# Fitting a minibinder to an IrrE N-terminal-like domain

How can one small protein satisfy a surface that is oily in some places and charged in others? This site, on an IrrE N-terminal-like domain-containing protein from Gilvibacter, mixes aromatic rings and methionines with acids, histidines and exposed loop backbone. Covering the nonpolar parts can pay, but polar groups stripped of water need new partners. All structures and changes in binding described here come from computation, not experiment.

The target: MSDSSLSDSDFFERVLPFFEQIGIPYRLAPFAFNSFLPGVGLHKGQLWIDQSALVAVGDVLHEAGHYAVTEANKRAALGQEVLEDNPEIGGEEMTAMLWSYAVALHLAIPPEVVFHKQGYKGQADWILQRYAAADFFGLPLLRYFGMAHFPEEGPEFPKMKQWLRP

The starting binder, with 82 residues and two main helices: PHGADLREFFKEADRIEKRLEKLQQKIKKLSKKINSTSDPKKKDKLKKKLKKTEGRFDRAKKDITGFNYQIEKVTYSHHKDK

This is the structural model for those sequences.
């Protein structure tokens, strides 16, 4: 059997130490609160992960992205995200997606683990093709948040200036 | 809520992102000029211009937030198992 894909165990062996290094609080436990993605959600400022309920392990990075792009003084109040939220207030979706891509490259995780075929209405390949062409939707906001370098300040995206929004 | 809609949302978002990048560069340049200006009247004038530019940035951010919400709906909607 070819092992060109990343196992769930290998994914967590790379991702969880990284969360601890950068300061993303997480719990590996079943949870009863409603989450938008099966098996992963933000609740009371922590990332809850139920491995047995995950549809796709890369969704862990997607939800971590929403934590990461939230202002430091607001992260403790993070809870479950719902699509019924006011679109004028919510929606750092493109920055969370782009953050998760940067993490995948940083940890040598195939980006297809994050941008998987069960999500994105079948457009995961198209999104990855855009990123591969350096069409980084969300990058201006990551720069404004202080998480990515402006041009000429330092290494360009996908290298990050810092992993969490100040 | 289909694949074509997602591509169209990303294409429109690209146009708005280019506007955001221009505004970010202007904010950065204004912030540097404010820091190097000691005359209180000149400094206040620059701060007013910075606030106007930040207002334009906030409006463009709201435009792209609307597209982020549509992308989020396409990404997550209808496939939630709970």

Each round mutates the incumbent, the best design so far. Mutated positions belong to the binder, and the residues they contact belong to the target.

## Round 1

What happens with L to F at position 6, E to Y at 17 and E to Q at 72? The modelled interaction gets stronger, and this becomes the incumbent.

On the first helix, L6 touches only Q123, whereas F6 also reaches Y120, K121, W126 and I127. Y17 gives up a hydrogen bond to the G138 backbone but adds M94 and L141. On the second helix, Q72 stays against E93 without placing acid beside acid. Either wider nonpolar coverage or reduced repulsion could help.

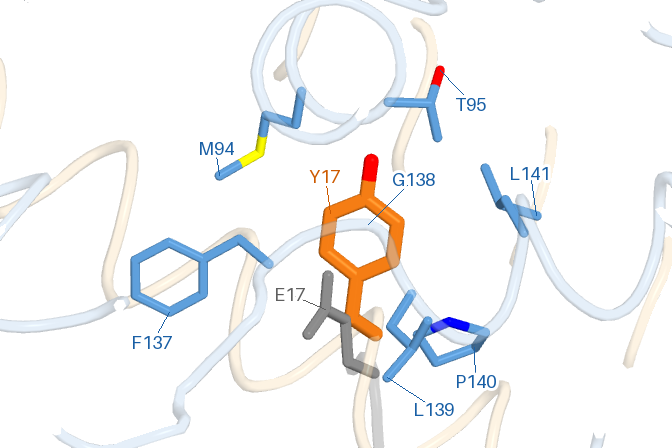
E to Y at 17 near target M94, F137 and P140, with the old side chain gray, the new orange and target residues blue. Here and below, any dashes link polar atoms that lie close in one sampled model; some don't hold up in repeat predictions, and the text doesn't count them.

## Round 2

How about F to H at position 10, Y to S at 17 and D to Q at 81? Predicted affinity falls, so the incumbent stays.

H10 hydrogen-bonds to D135 but loses phenylalanine's contacts with M94, M97 and I127, plausibly a poor trade in so oily a patch. S17 keeps only P140. Loop position 81 has no lasting partner either way.

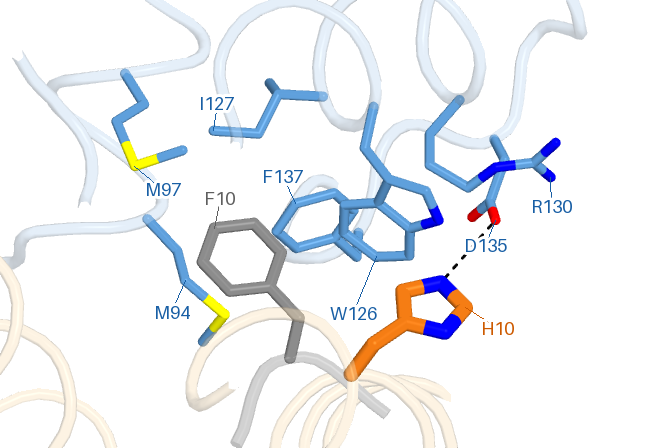
F to H at 10, with target M94, W126, D135 and F137.

## Round 3

What does Y to K at position 76 do alone? Predicted affinity is about level, and the incumbent remains.

Near the second helix's end, Y76 lies against F36, L37 and H62 and hydrogen-bonds to E63 and H66. Lysine retains F36 and H66 and forms a salt bridge with E63. The charge pairing may roughly offset the lost ring contacts.

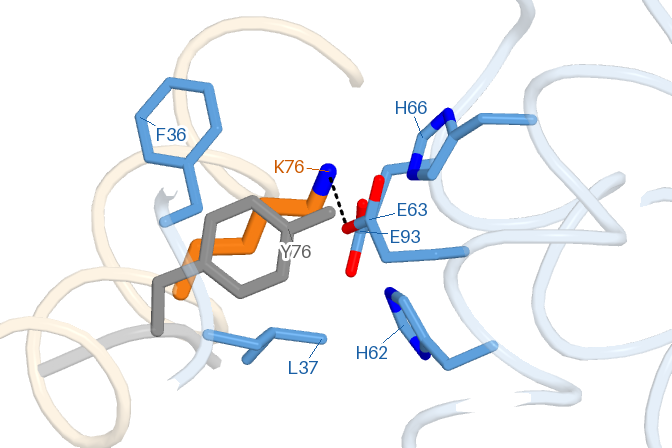
Y to K at 76, with target F36, E63 and H66.

## Round 4

Where do R to G at position 7, L to Y at 20 and K to R at 28 lead? The modelled interaction gets far weaker, with no reliable placement of the binder, and all are discarded.

In the incumbent, R7 hydrogen-bonds to Q123 and leans on W126, L20 touches L141, and K28 meets F150 and E153. Glycine removes a side chain and tends to loosen helices, while tyrosine might crowd L141, but neither explanation can be checked.

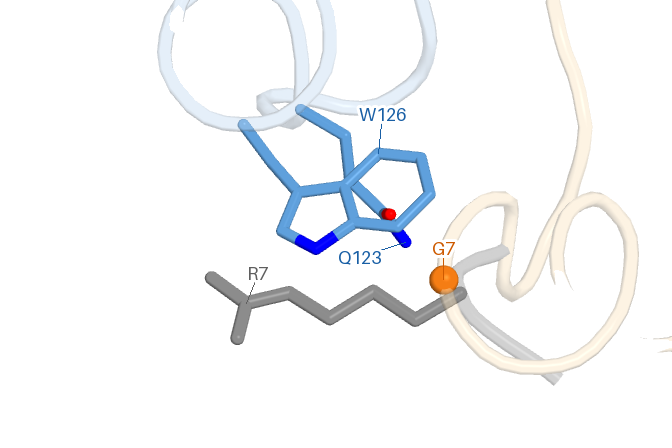
R to G at 7, with target Q123 and W126.

## Round 5

What follows from Y to D at position 17, Q to L at 24 and Y to R at 76? Together they are predicted to stabilize the complex and are carried forward.

D17 covers less surface than tyrosine but restores the hydrogen bond to the G138 backbone. L24 exchanges glutamine's hydrogen bond to the P140 backbone for nonpolar contact with Y144, keeping F150. R76 pairs with E63 much as lysine did. Since lysine alone changed little, that salt bridge need not explain the gain.

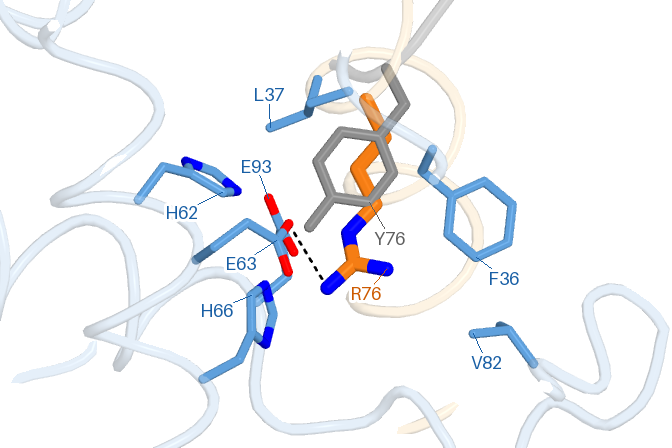
Y to R at 76, with target F36, E63 and H66.

## Round 6

And E to R at position 21, L to I at 24 and R to Y at 76? Predicted affinity falls sharply, no trustworthy binding arrangement emerges, and the incumbent stands.

E21 had a salt bridge with R143, so arginine there could replace attraction with repulsion. Isoleucine branches closer to the backbone than leucine and may fit Y144 and F150 less well. Y76 served in earlier designs, making it a less likely sole cause.

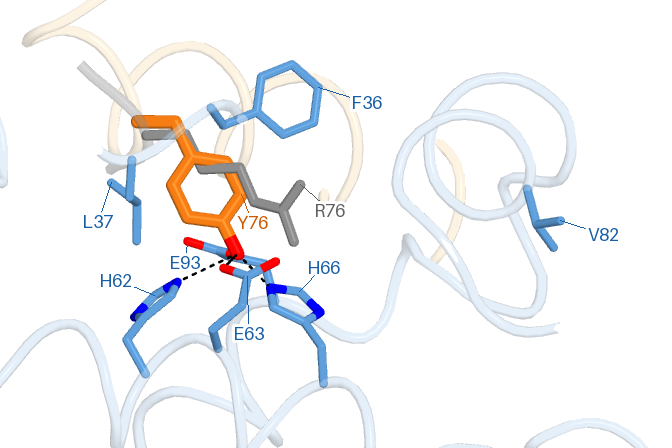
R to Y at 76, with target F36, H62 and E63.

## Round 7

What comes of A to Y at position 13? The modelled interaction strengthens, giving a new incumbent.

Alanine on the first helix touches only M94, while tyrosine reaches both M94 and F137. This mutation comes alone, so it earns the credit, probably by filling space between a methionine and an aromatic ring.

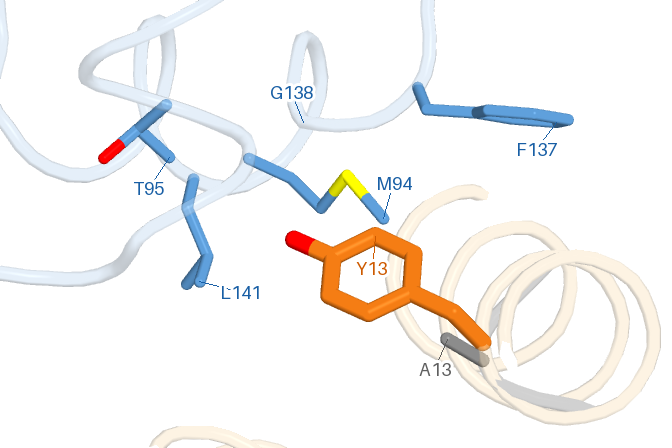
A to Y at 13, with target M94 and F137.

## Round 8

How do F to L at position 6, F to E at 57 and Q to Y at 72 fare? They are predicted to destabilize the complex greatly and are dropped.

L6 loses W126 and I127. On the second helix, F57 rested against Y144, which glutamate hardly reaches. Y72 leaves E93 for F36 and E84. Removing aromatic contacts on both helices is a plausible cause.

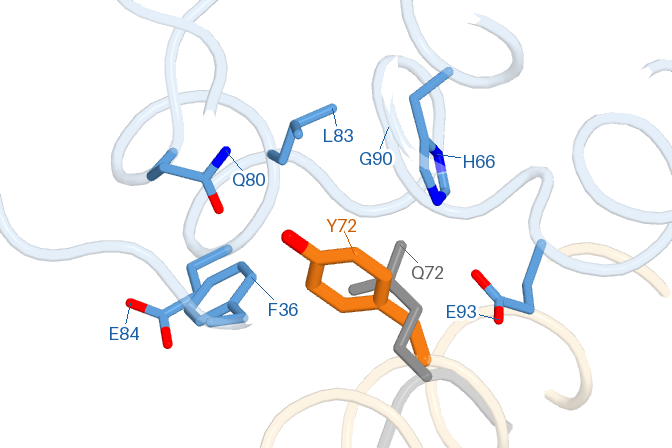
Q to Y at 72, with target F36, E84 and E93.

## Round 9

What about K to Y at position 28 with R to N at 76? The modelled interaction weakens, and neither is kept.

Y28 still touches F150, but its salt bridge to E153 becomes a neutral hydrogen bond. The shorter N76 loses E63 and H66 and only grazes its neighbors. Both give up a positive charge facing an acid, which may explain the decline.

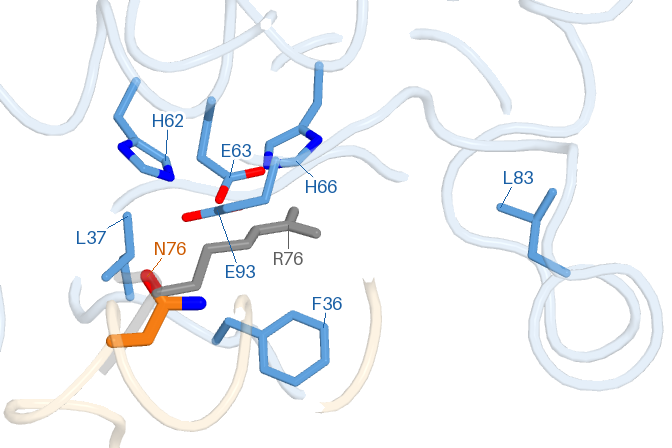
R to N at 76, with target F36, E63 and H66.

## Round 10

What is the effect of N to Q at position 68 and K to E at 73? Predicted affinity hardly moves, so the incumbent holds.

On the second helix, N68 hydrogen-bonds to the backbone of P87 and E93. The longer glutamine keeps the E93 bond and still touches P87. Position 73 only brushes K121 with either charge, suggesting it matters little here.

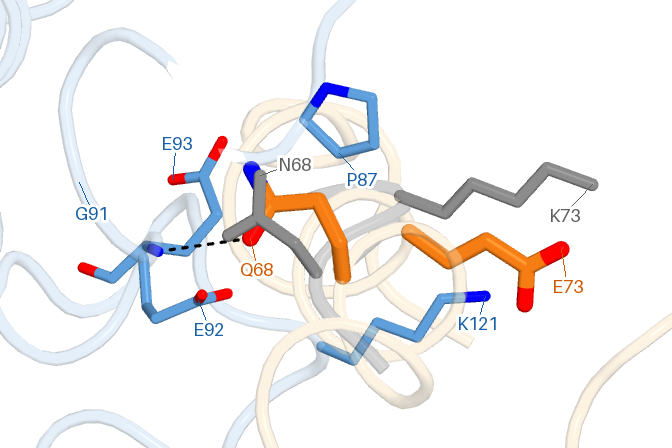
N to Q at 68 and K to E at 73, with target P87, E93 and K121.

## Round 11

Suppose we make K to S at position 28 and R to F at 76: what then? The modelled interaction becomes much weaker, and both are rejected.

S28 loses F150 and E153 altogether. F76 contacts F36, H62, E93 and Y120, but its ring cannot reproduce the bonds to E63 and H66 that tyrosine, lysine and arginine made. The added surface apparently fails to cover these losses.

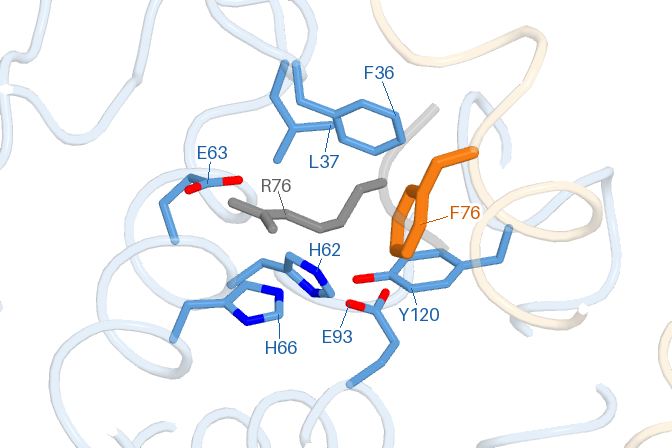
R to F at 76, with target F36, H62, E93 and Y120.

## Round 12

What do F to M at position 10 and K to R at 28 bring? Predicted affinity rises, and the pair joins the incumbent.

Flexible, nonpolar M10 keeps M94, W126 and F137 but loses I127. R28 preserves lysine's contact with F150 and salt bridge with E153. Meanwhile the binder's D14 leaves F137 and pairs with R130. That new salt bridge may contribute, though neither mutation can be credited separately.

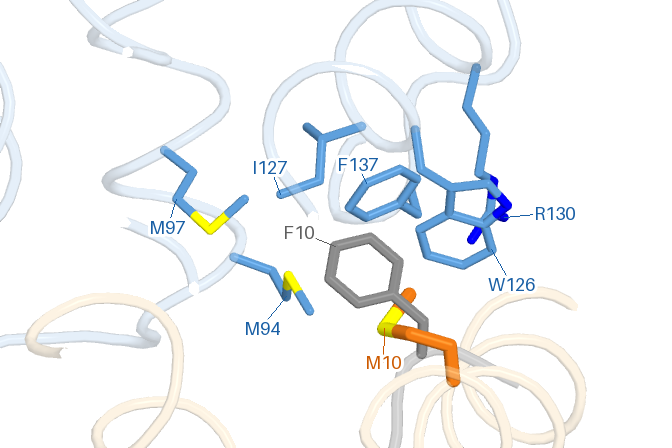
F to M at 10, with target M94, W126, R130 and F137.

## Round 13

How does the complex respond to R to F at position 28, N to D at 68 and H to R at 79? The set is predicted to destabilize it and is left behind.

F28 retains F150 but forfeits the E153 salt bridge. D68 hydrogen-bonds to the backbone of E92, E93 and M94, yet brings negative charge to an acidic stretch. In the binder's tail, R79 trades P38 for Q118 and K121. The charge changes at 28 and 68 are plausible costs.

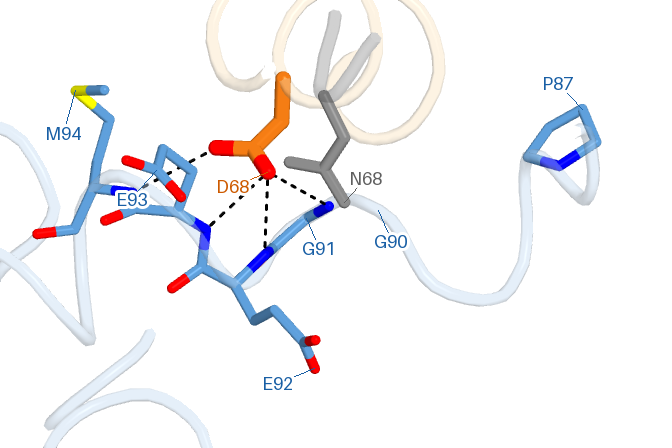
N to D at 68, with target E92, E93 and M94.

## Round 14

What results from F to R at position 6, L to V at 20 and N to D at 68? Predicted affinity falls steeply, and the incumbent is retained.

R6 keeps Q123 and W126 but loses M94, as does the binder's M10. The shorter V20 scarcely reaches L141. D68 again bonds to backbone around E93. Thinner nonpolar coverage may outweigh that bonding.

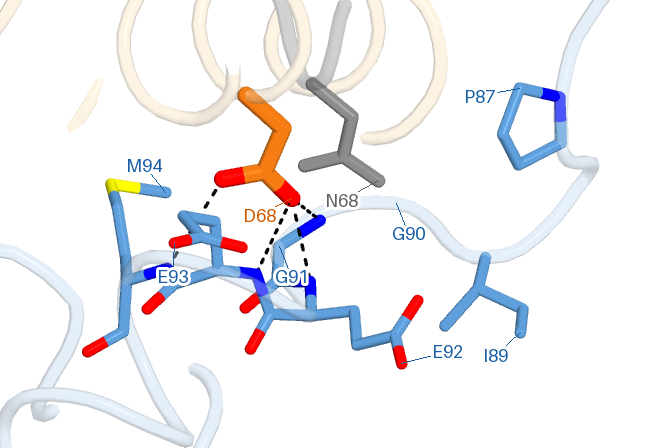
N to D at 68, with target G91, E92, E93 and M94.

## Round 15

Where do D to L at position 17, V to E at 74 and H to S at 79 take us? The modelled interaction weakens greatly, so none is adopted.

L17 gains L141 but loses the G138 hydrogen bond. E74 gains a salt bridge with K121 while surrendering valine's contact and backbone hydrogen bond with Y120. S79 lets go of P38. The binder's D14 also separates from R130, so the damage may be widely spread.

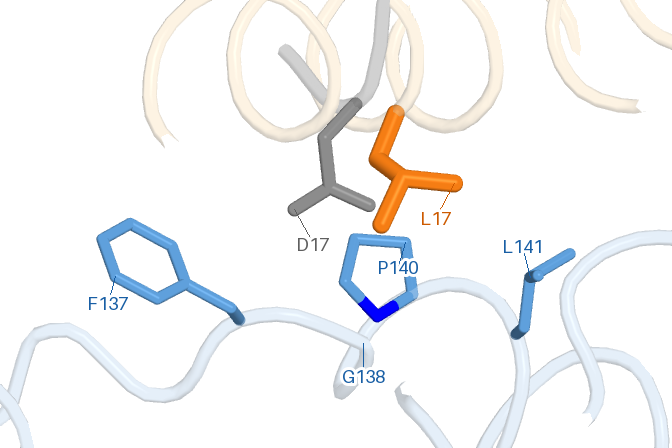
D to L at 17, with target G138, P140 and L141.

## Round 16

What of R to F at position 28 with Q to K at 72? Predicted affinity falls, leaving the incumbent in place.

F28 loses both F150 and E153 and only skims E152, a likely cost. K72 touches E93 as glutamine did but forms no salt bridge: neighboring opposite charges do not always pair.

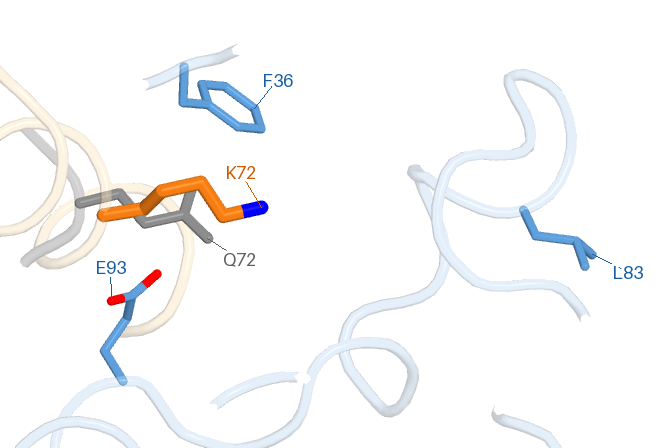
Q to K at 72, with target F36 and E93.

## What the target wants

The best design is the incumbent from round 12, with a confidently modelled interface and far higher predicted affinity than the start.

Its sequence: PHGADFREFMKEYDRIDKRLEKLLQKIRKLSKKINSTSDPKKKDKLKKKLKKTEGRFDRAKKDITGFNYQIQKVTRSHHKDK

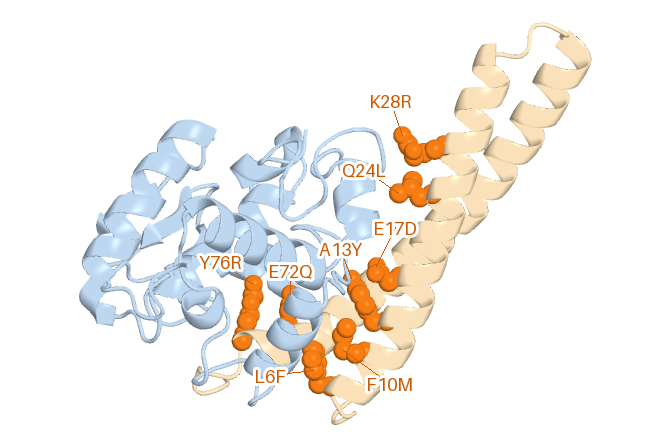
The final complex, with the target pale blue, the binder pale orange and side chains that differ from the start as orange spheres.

The predictions favor nonpolar coverage along the first helix: F6, M10 and Y13 over the target's M94, W126 and F137, then L20 and L24 against L141, Y144 and F150, joined by the second helix's F57. Y13 has the clearest support, since the other gains came from grouped mutations.

They also favor well-placed polar partners. The binder's R7 meets Q123, D14 meets R130, D17 meets the G138 backbone, and R28 meets E153. On the second helix, neutral amides suit 68 and 72 beside E93, V74 sits against Y120, and 76 does best with a long side chain that can bond to E63.

What should a designer avoid? Allowing for the grouped mutations, the predictions disfavor polar replacements at 6, 10 and 57, losing the positive charge at 28, acids at 68 or 72, and short or purely nonpolar residues at 76.